# Nanobody design against bacterial AMP nucleosidase

Target, AMP nucleosidase: MKSFTYFSGAHSGNKPEYLEAARKVGTYLGQKGCFTKYGGSRTGLMGEFCFSYLKAQKEHSNSGKIVGILPQKYFSVNNPDKIGIEYIVTETLSERKNLLIKDVDAFLVMPGGTGTMDEIYEIIETDYLPADRDPTIKDYSIRPIFILNLFGYYDSTKAQLDHMITEGFLIPKKVESLFFYDTIEDYIAALDRFLES

Starting nanobody, numbered sequentially along the chain: DVQLVESGGGVVQPGGSLRLSCVASGYFFSLYDMGWYRQAPGKEREKVAHITALGSTDYADSAKGRFTISRDESKNTVYLQMNSLRPEDTAAYYCRARGGYGGPEYWGQGTLVTVSS

Folding the sequences together gives this model.
């Protein structure tokens, strides 16, 4: 069974379709019972994803698990375990990001802010780093990053990546793992194909 | 990385049929958009057919109604079924894969199709 880390904003966005997409992806993964990591927030898209995962997992009585990863300063003060998931508590934001990226098969990216962008770029650099440092290394593992481009939310990111490539600061191979889908239906269809492979 | 190996080319009479195969390797075949291109002597390489990872197909006008692109996920293989072949279809046929955004295109070595009486 494939494992995932989910990245999105902790806010709800300005359209109900953002929350609806998070619910649909959460329901899908919870229904499949995939091991899942996420940033641990109970609000916005992150919260909707987590609650929908748990609801579907329980309805299907599978062995699926979702784990929240939070730094100590956000967990220790006001994070009651009211939803009954496992949390991993870290000392630093850098440690949290490392654990979110480590030891999963793929990434789910929904609309989000600069934290979400930071996470996407960290994955790219981490997965490609062995080949960057030593061109003779051909056996490196890159992991697909499934990005929901609802309402063209990530069109400006695409444009910036194109510009980096055109200006010679980014080689196309470093972004071959980015898969953009314009609708939640196409997004989930792509996940189905990935799970069947 | 991605490797593409074409087969199935050959010499056929006008009106005949051929099926081309392209076996792909790589981490993301199920997510790749695949295509067939061709290049006749002295001509530029041109698109023949395209199939997305999700199964949507698109054909050049010259191929519509005669050629069918398909994919088999269990074999990591893309096919081009070519029917009602014409001398104008004589070309080297190339398999092409493209995965993620902005990523490189991967090409096979080509397989030769000759349609002659």
């Amino acid at each position: 069974m494939k494992s995932f880390t989910y990245f999105s904003g902790a806010h709800s966005g300005n359209k109900p379709e953002y929350l609806e997409a998070a619910r649909k992806v959460g329901t899908y993964l919870g229904q499949k019972g995939c091991f899942t990591k996420y940033g641990g927030s109970r609000t916005g898209l992150m919260g909707e994803f987590c609650f929908s995962y748990l609801k579907a997992q329980k309805e299907h009585s599978n062995s699926g698990k979702i784990v929240g990863i939070l730094p100590q300063k956000y967990f220790s003060v006001n994070n009651p375990d009211k939803i009954g998931i496992e949390y991993i508590v870290t000392e630093t934001l850098s440690e949290r990001k490392n654990l979110l990226i480590k030891d999963v098969d793929a990434f789910l990216v929904m609309p989000g802010g600069t934290g979400t962008m930071d996470e996407i770029y960290e994955i790219i650099e981490t997965d490609y780093l062995p080949a960057d440092r030593d061109p003779t290394i051909k056996d490196y593992s890159i992991r697909p990053i499934f990005i929901l481009n609802l309402f063209g939310y990530y069109d400006s990111t695409k444009a910036q990546l194109d510009h980096m490539i055109t200006e010679g600061f980014l080689i196309p191979k470093k972004v071959e793992s980015l898969f953009f889908y314009d609708t939640i239906e196409d997004y989930i269809a792509a996940l189905d194909r990935f799970l069947e492979s | 990385d991605v490797q593409l190996v074409e087969s199935g080319g050959g010499v056929v009479q006008p009106g005949g049929s051929l099926r081309l195969s392209c076996v792909a390797s790589g981490y993301f075949f199920s997510l790749y958009d695949m295509g067939w291109y061709r290049q006749a002597p002295g001509k530029e390489r041109e698109k023949v057919a395209h199939i997305t990872a999700l199964g949507s197909t698109d054909y050049a006008d010259s191929a519509k109604g005669r050629f069918t692109i398909s994919r088999d996920e269990s074999k990591n293989t893309v096919y081009l079924q070519m029917n009602s072949l014409r001398p104008e279809d004589t070309a080297a046929y190339y398999c092409r894969a493209r995965g993620g955004y902005g990523g490189p295109e991967y090409w096979g070595q080509g397989t030769l199709v000759t349609v002659s009486s």

Every structure and binding effect described here was a computational prediction, not a measurement.

## The helices around target Asp162 and Arg193

For predicted binding to the target, Ser30→Pro in CDR1 together with Gly102→Pro in CDR3 was beneficial. The starting nanobody had no reliable docked position, whereas this variant had one. Its Pro30 lay against target Arg193 and Ser197, and its Pro102 against the nonpolar target residues Ile165 and Val175. Proline restricts the backbone and offers a small hydrophobic surface, so stiffer loops may have helped, although the two effects could not be separated. The variant became the running best.

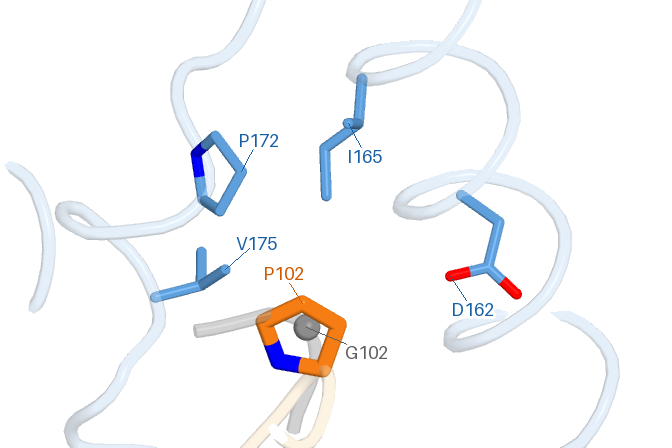
Gly102→Pro near target Asp162, Ile165, Pro172 and Val175, with the old side chain in gray, the new one in orange and target residues in blue. Here and below, any dashes link polar atoms that lie close in one sampled model; a bond that most other predictions lack is treated as absent in the text.

The next variant combined Phe28→Tyr in CDR1 with Tyr101→His in CDR3, and the predicted outcome was a large loss of affinity. It could no longer be placed on the target with confidence. Binder Phe28 had rested on target Ile142, Arg143, Pro144, Ser177 and Phe179. Binder Tyr101 had touched target Lys158, Asp162 and Phe180, with a hydrogen bond to Asp162 and a backbone-to-backbone one with Leu178. An added hydroxyl may have crowded the first site, or the shorter histidine may have failed to span the second. Both substitutions were dropped.

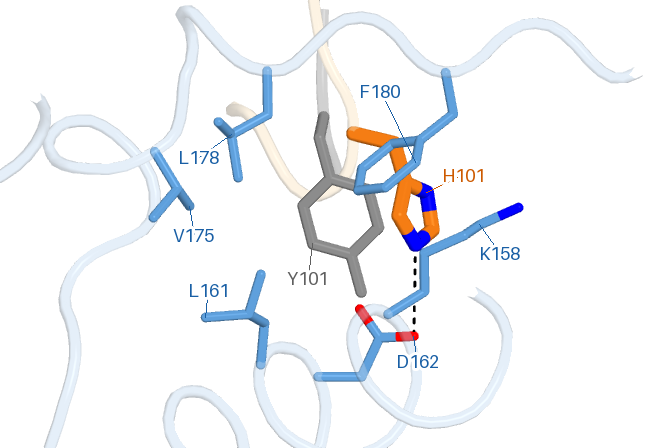
Tyr101→His with target Lys158, Leu161, Asp162, Val175, Leu178 and Phe180.

Leu54→Glu in CDR2 with Pro102→Arg in CDR3 raised predicted binding. Binder Leu54 had lain against target Asp186 and Ala189, while the glutamate formed a salt bridge with target Arg193. Binder Arg102 gave up the proline's contact with target Val175, kept the one with Ile165 and added a salt bridge to Asp162.

Charges also shifted elsewhere. Binder Arg71 no longer sat close to the like-charged target Arg193, but binder Glu73 lost its salt bridge to that residue, and binder Asp1 came near the acidic target Glu176. The two new charge pairs plausibly outweighed these costs, and both substitutions were carried forward.

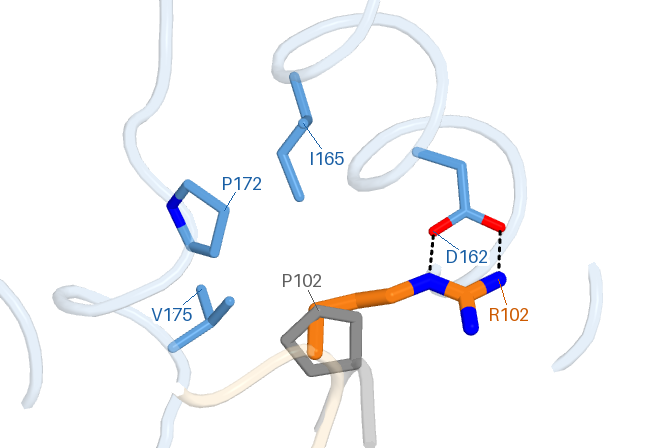
Pro102→Arg with target Asp162, Ile165, Pro172 and Val175.

## The surface around target Pro144, Glu176 and Phe179

Leu31→His in CDR1, paired with Gly99→Ala in CDR3, was predicted to be strongly detrimental. The model found no dependable binding arrangement. Binder Leu31 had occupied a hydrophobic patch made of target Pro144, Phe146, Phe179 and Ala190, a setting that offers little to the polar nitrogens of histidine. Binder Gly99 had only grazed target Phe179, but even a methyl group can disturb a loop that relies on glycine. Either change could have been responsible, and neither was kept.

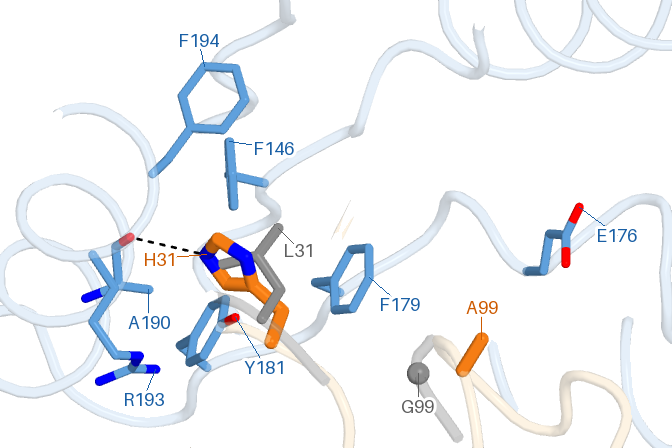
Leu31→His and Gly99→Ala with target Phe146, Glu176, Phe179, Tyr181, Ala190, Arg193 and Phe194.

For Pro104→Ala alone, in CDR3, the predicted outcome was a large gain of affinity. The proline had touched target Lys173 and Glu176, and the alanine retained only Glu176, so the local contacts did not explain the result.

The gains appeared in CDR1, where binder Tyr27 settled against target Arg143, Pro144 and Phe194. Meanwhile binder Phe28 left target Arg143, and two hydrogen bonds disappeared, from binder Gly100 to the target Glu176 backbone and from binder Tyr101 to the target Lys158 backbone. Removing the proline's constraint may have let the nanobody seat itself better overall. This variant became the running best.

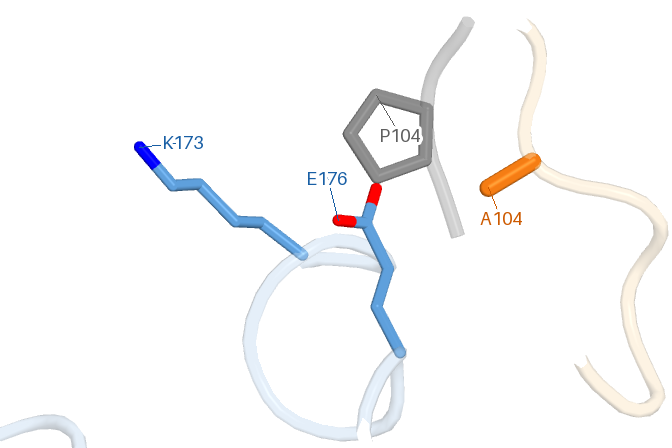
Pro104→Ala with target Lys173 and Glu176.

Two tryptophan substitutions, Phe28→Trp in CDR1 and Gly100→Trp in CDR3, sharply lowered predicted binding. No credible docked structure remained. Binder Phe28 had fitted among target Ile142, Pro144, Glu176, Ser177 and Phe179, and binder Gly100 had skimmed target Leu178 and Phe179. The added bulk may have been too much at either site, and the running best was unchanged.

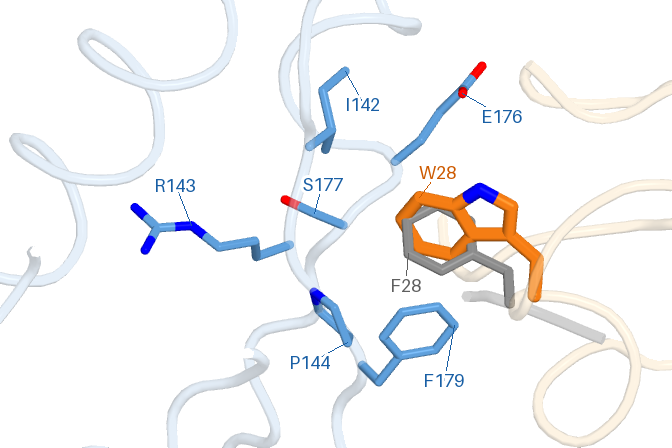
Phe28→Trp with target Ile142, Arg143, Pro144, Glu176, Ser177 and Phe179.

On its own, Phe28→Trp was strongly detrimental to predicted binding. This time the nanobody docked, which suggested that Trp100 had contributed to the earlier loss of a defined position. Binder Trp28 touched the same five target residues as the phenylalanine and added a hydrogen bond to the Ile142 backbone. However, binder Tyr27 lost its contact with target Arg143, and binder Asn76 lost its hydrogen bond to target Ser197. The larger ring may have made room for itself by displacing other parts of the interface. Phe28 stayed.

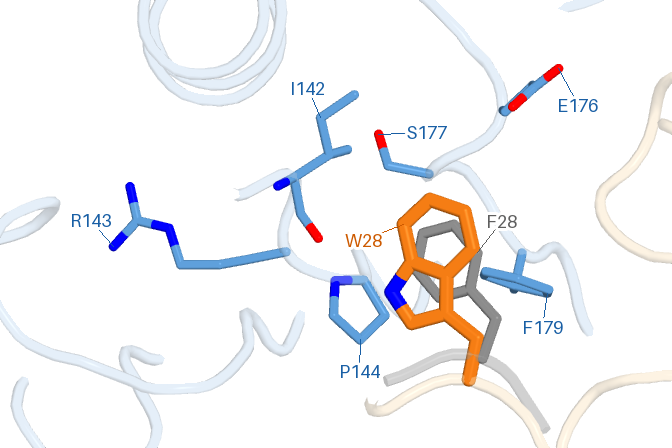
Phe28→Trp as a single substitution, with target Ile142, Arg143, Pro144, Glu176, Ser177 and Phe179.

Tyr27→Val in CDR1 with Arg102→His in CDR3 gave a large predicted loss of affinity. Binder Tyr27 had hydrogen-bonded to target Asp105 and lain across Asp105, Tyr140, Arg143, Pro144 and Phe194, whereas valine reached only Pro144. Binder His102 touched target Ile165 and Pro172 but made no salt bridge to Asp162, as expected of a shorter, mostly uncharged side chain. Binder Tyr101 regained its hydrogen bond to the target Lys158 backbone, evidently too little to compensate. The variant was set aside.

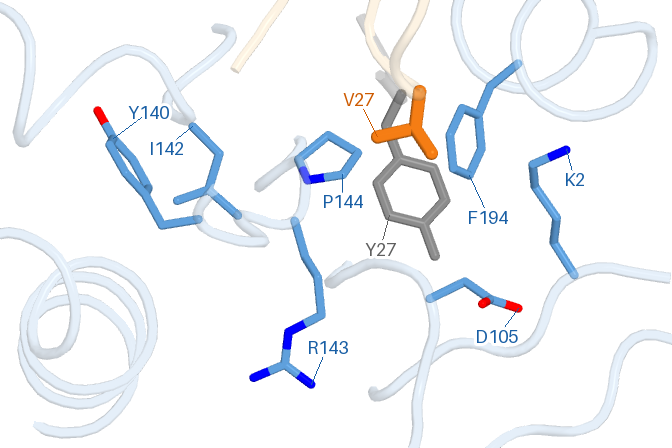
Tyr27→Val with target Lys2, Asp105, Tyr140, Ile142, Arg143, Pro144 and Phe194.

## CDR side chains at the edges of the central patch

Together, Tyr32→Met in CDR1 and Asp58→Asn in CDR2 raised predicted binding. Binder Met32 rested on target Phe179, as the tyrosine had, and binder position 58 made no lasting target contact in either form. The contacts therefore gave no clear explanation. A flexible methionine might have fitted the aromatic ring better, or removing a negative charge might have helped indirectly. Both substitutions entered the running best.

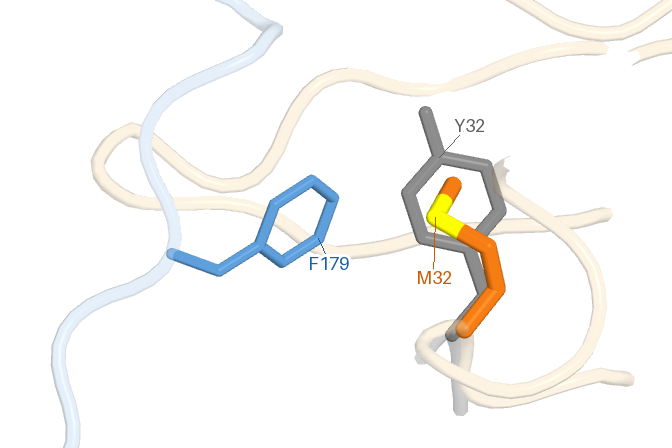
Tyr32→Met with target Phe179.

Arg102→Phe, a single substitution in CDR3, was strongly detrimental to modelled binding. The phenylalanine spread over target Lys158, Leu161, Asp162, Ile165, Val175, Leu178 and Phe180, a much broader footprint than the arginine's, but it could not form the salt bridge to Asp162. Binder Tyr27 also lost its packing on target Asp105, binder Met32 left target Phe179, and binder Asn76 lost its bond to target Ser197.

Much of the new footprint was surface that binder Tyr101 used in the running best, so the two rings may have competed for it. Extra hydrophobic contact did not make up for what was lost, and Arg102 was retained.

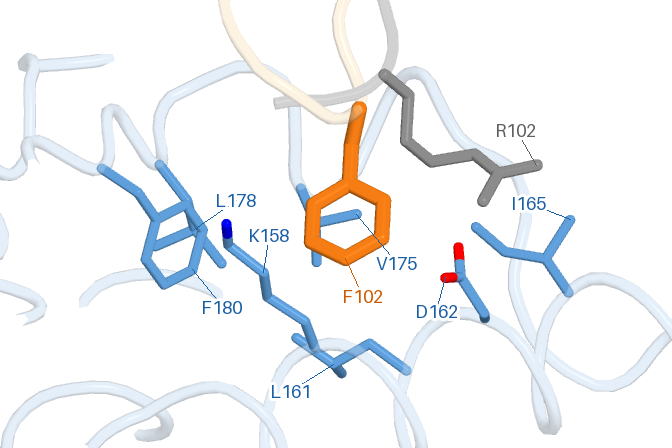
Arg102→Phe with target Lys158, Leu161, Asp162, Ile165, Val175, Leu178 and Phe180.

With Tyr27→Met in CDR1 and Tyr106→Leu in CDR3, the predicted outcome was a large loss of affinity. Neither new side chain held a stable contact with the target. Binder Tyr27 had covered target Lys2, Asp105, Ser141, Arg143, Pro144 and Phe194 and hydrogen-bonded to Asp105, while binder Tyr106 had hydrogen-bonded to target Glu176. Methionine and leucine lack both the flat ring and the hydroxyl, which probably mattered beside these acidic residues. Binder Met32, Glu73 and Asn76 also lost their respective contacts with target Phe179, Glu196 and Ser197. Both tyrosines stayed.

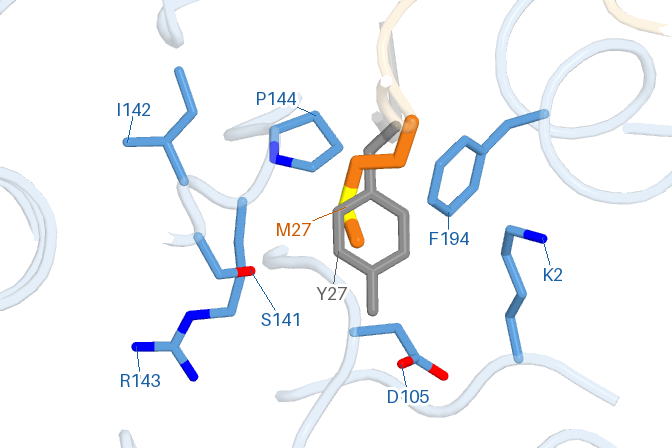
Tyr27→Met with target Lys2, Asp105, Ser141, Ile142, Arg143, Pro144 and Phe194.

## CDR3 along target Glu176 to Phe180

Ala53→Pro in CDR2 with Gly100→Phe in CDR3 greatly lowered predicted binding. The nanobody's position on the target became uncertain. The backbone of binder Ala53 had hydrogen-bonded to target Arg193, an arrangement that proline could have distorted. Binder Gly100 had brushed target Glu176, Leu178 and Phe179, and its slight contact need not have meant there was room for a ring. The pair was not carried forward.

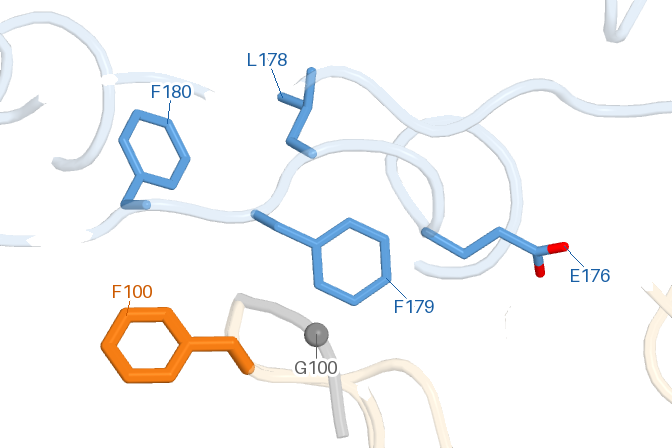
Gly100→Phe with target Glu176, Leu178, Phe179 and Phe180.

Gly100→Arg combined with Tyr106→Leu, both in CDR3, was strongly detrimental to predicted binding. Binder Arg100 ended up near the like-charged target Arg193, and binder Leu106 again offered nothing in place of the hydrogen bond to target Glu176. In CDR1, Tyr27 gained contact with target Ile142 and Phe28 with target Arg143, but Tyr27 lost target Asp105 entirely and Met32 lost target Phe179. Charge repulsion, bulk and the missing hydrogen bond could all have contributed. The running best stood.

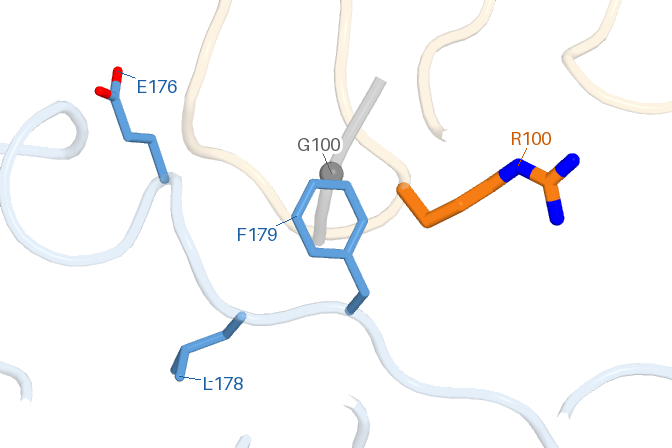
Gly100→Arg with target Glu176, Leu178 and Phe179.

For Tyr106→His alone, in CDR3, the prediction was a large loss of affinity. The histidine preserved the hydrogen bond to target Glu176. Elsewhere, binder Asp1 gained a backbone-to-backbone bond with target Tyr140, and binder Met32 lost its contact with target Phe179. These small changes did not readily account for so large a drop. Tyrosine's size and reach may have helped position the loop, since a hydrogen bond alone was not enough. Tyr106 was kept.

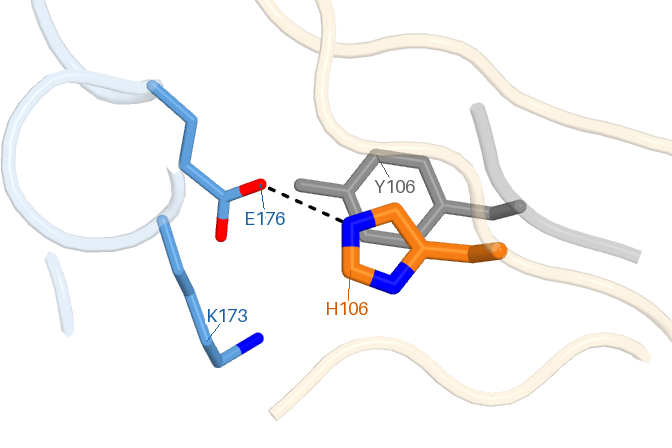
Tyr106→His with target Lys173 and Glu176.

Gly99→Val with Tyr101→Phe, both in CDR3, markedly lowered predicted binding. Binder Val99 pressed against target Glu176, whereas the glycine had only grazed target Phe179. Binder Phe101 kept the tyrosine's packing on target Lys158, Leu161, Val175, Leu178 and Phe180, along with the backbone bond to Leu178. It lost the hydrogen bonds to the Asp162 side chain and to the backbones of Lys158 and Asp162.

Binder Arg102 gained packing on target Asp162, but binder Tyr27 lost its bond to target Asp105 and its contact with Ser141, and binder Phe28 left target Glu176. The missing hydroxyl was a plausible cause, as was a loop shifted by valine. Neither substitution was adopted.

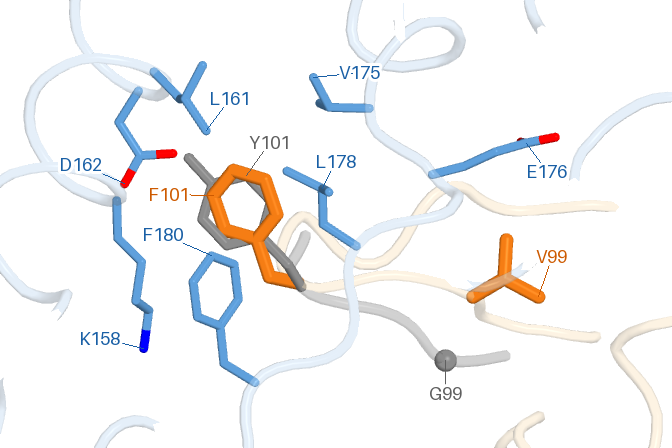
Tyr101→Phe and Gly99→Val with target Lys158, Leu161, Asp162, Val175, Glu176, Leu178 and Phe180.

## The resulting interface

The best design overall carried Ser30→Pro, Tyr32→Met, Leu54→Glu, Asp58→Asn, Gly102→Arg (by way of proline) and Pro104→Ala. It was predicted to bind far better than the starting nanobody, with a confidently modelled interface.

Its sequence: DVQLVESGGGVVQPGGSLRLSCVASGYFFPLMDMGWYRQAPGKEREKVAHITAEGSTNYADSAKGRFTISRDESKNTVYLQMNSLRPEDTAAYYCRARGGYRGAEYWGQGTLVTVSS

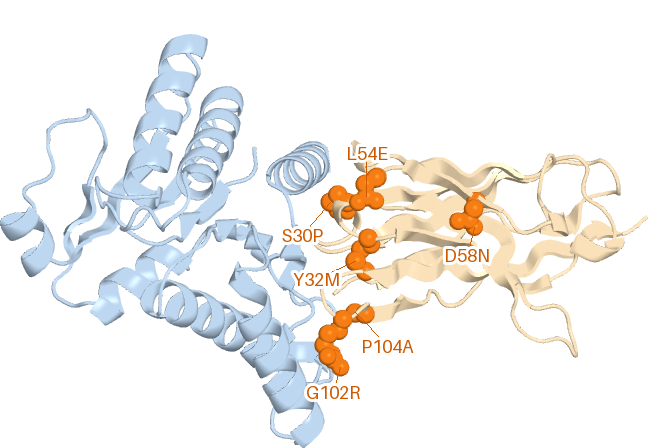
The whole final complex, with the target in pale blue, the binder in pale orange and the side chains that differ from the start as orange spheres.

## What the predictions favored

The predictions favored a hydrophobic CDR1 core, with Phe28, Leu31 and Met32 over the target surface around Pro144 and Phe179, and Pro30 beside target Arg193 and Phe194. Around this core they favored tyrosines at binder positions 27, 101 and 106, each bonding to an acidic target residue: Asp105, Asp162 and Glu176, respectively. Complementary charges completed the pattern, with binder Arg102 facing target Asp162 and binder Glu54 facing target Arg193. Alanine was much preferred to proline at binder position 104.

The clearest substitutions to avoid, each tested alone, were tryptophan at binder position 28, phenylalanine at 102 and histidine at 106. Every variant that replaced binder Tyr27, Leu31, Ala53, Gly99, Gly100 or Tyr101 also fared far worse, though always alongside a second change, so the case for preserving each of those was less direct. Overall, the predictions favored matched charges, well-fitted rings and glycines in CDR3 over added bulk, even where a larger side chain made more contacts.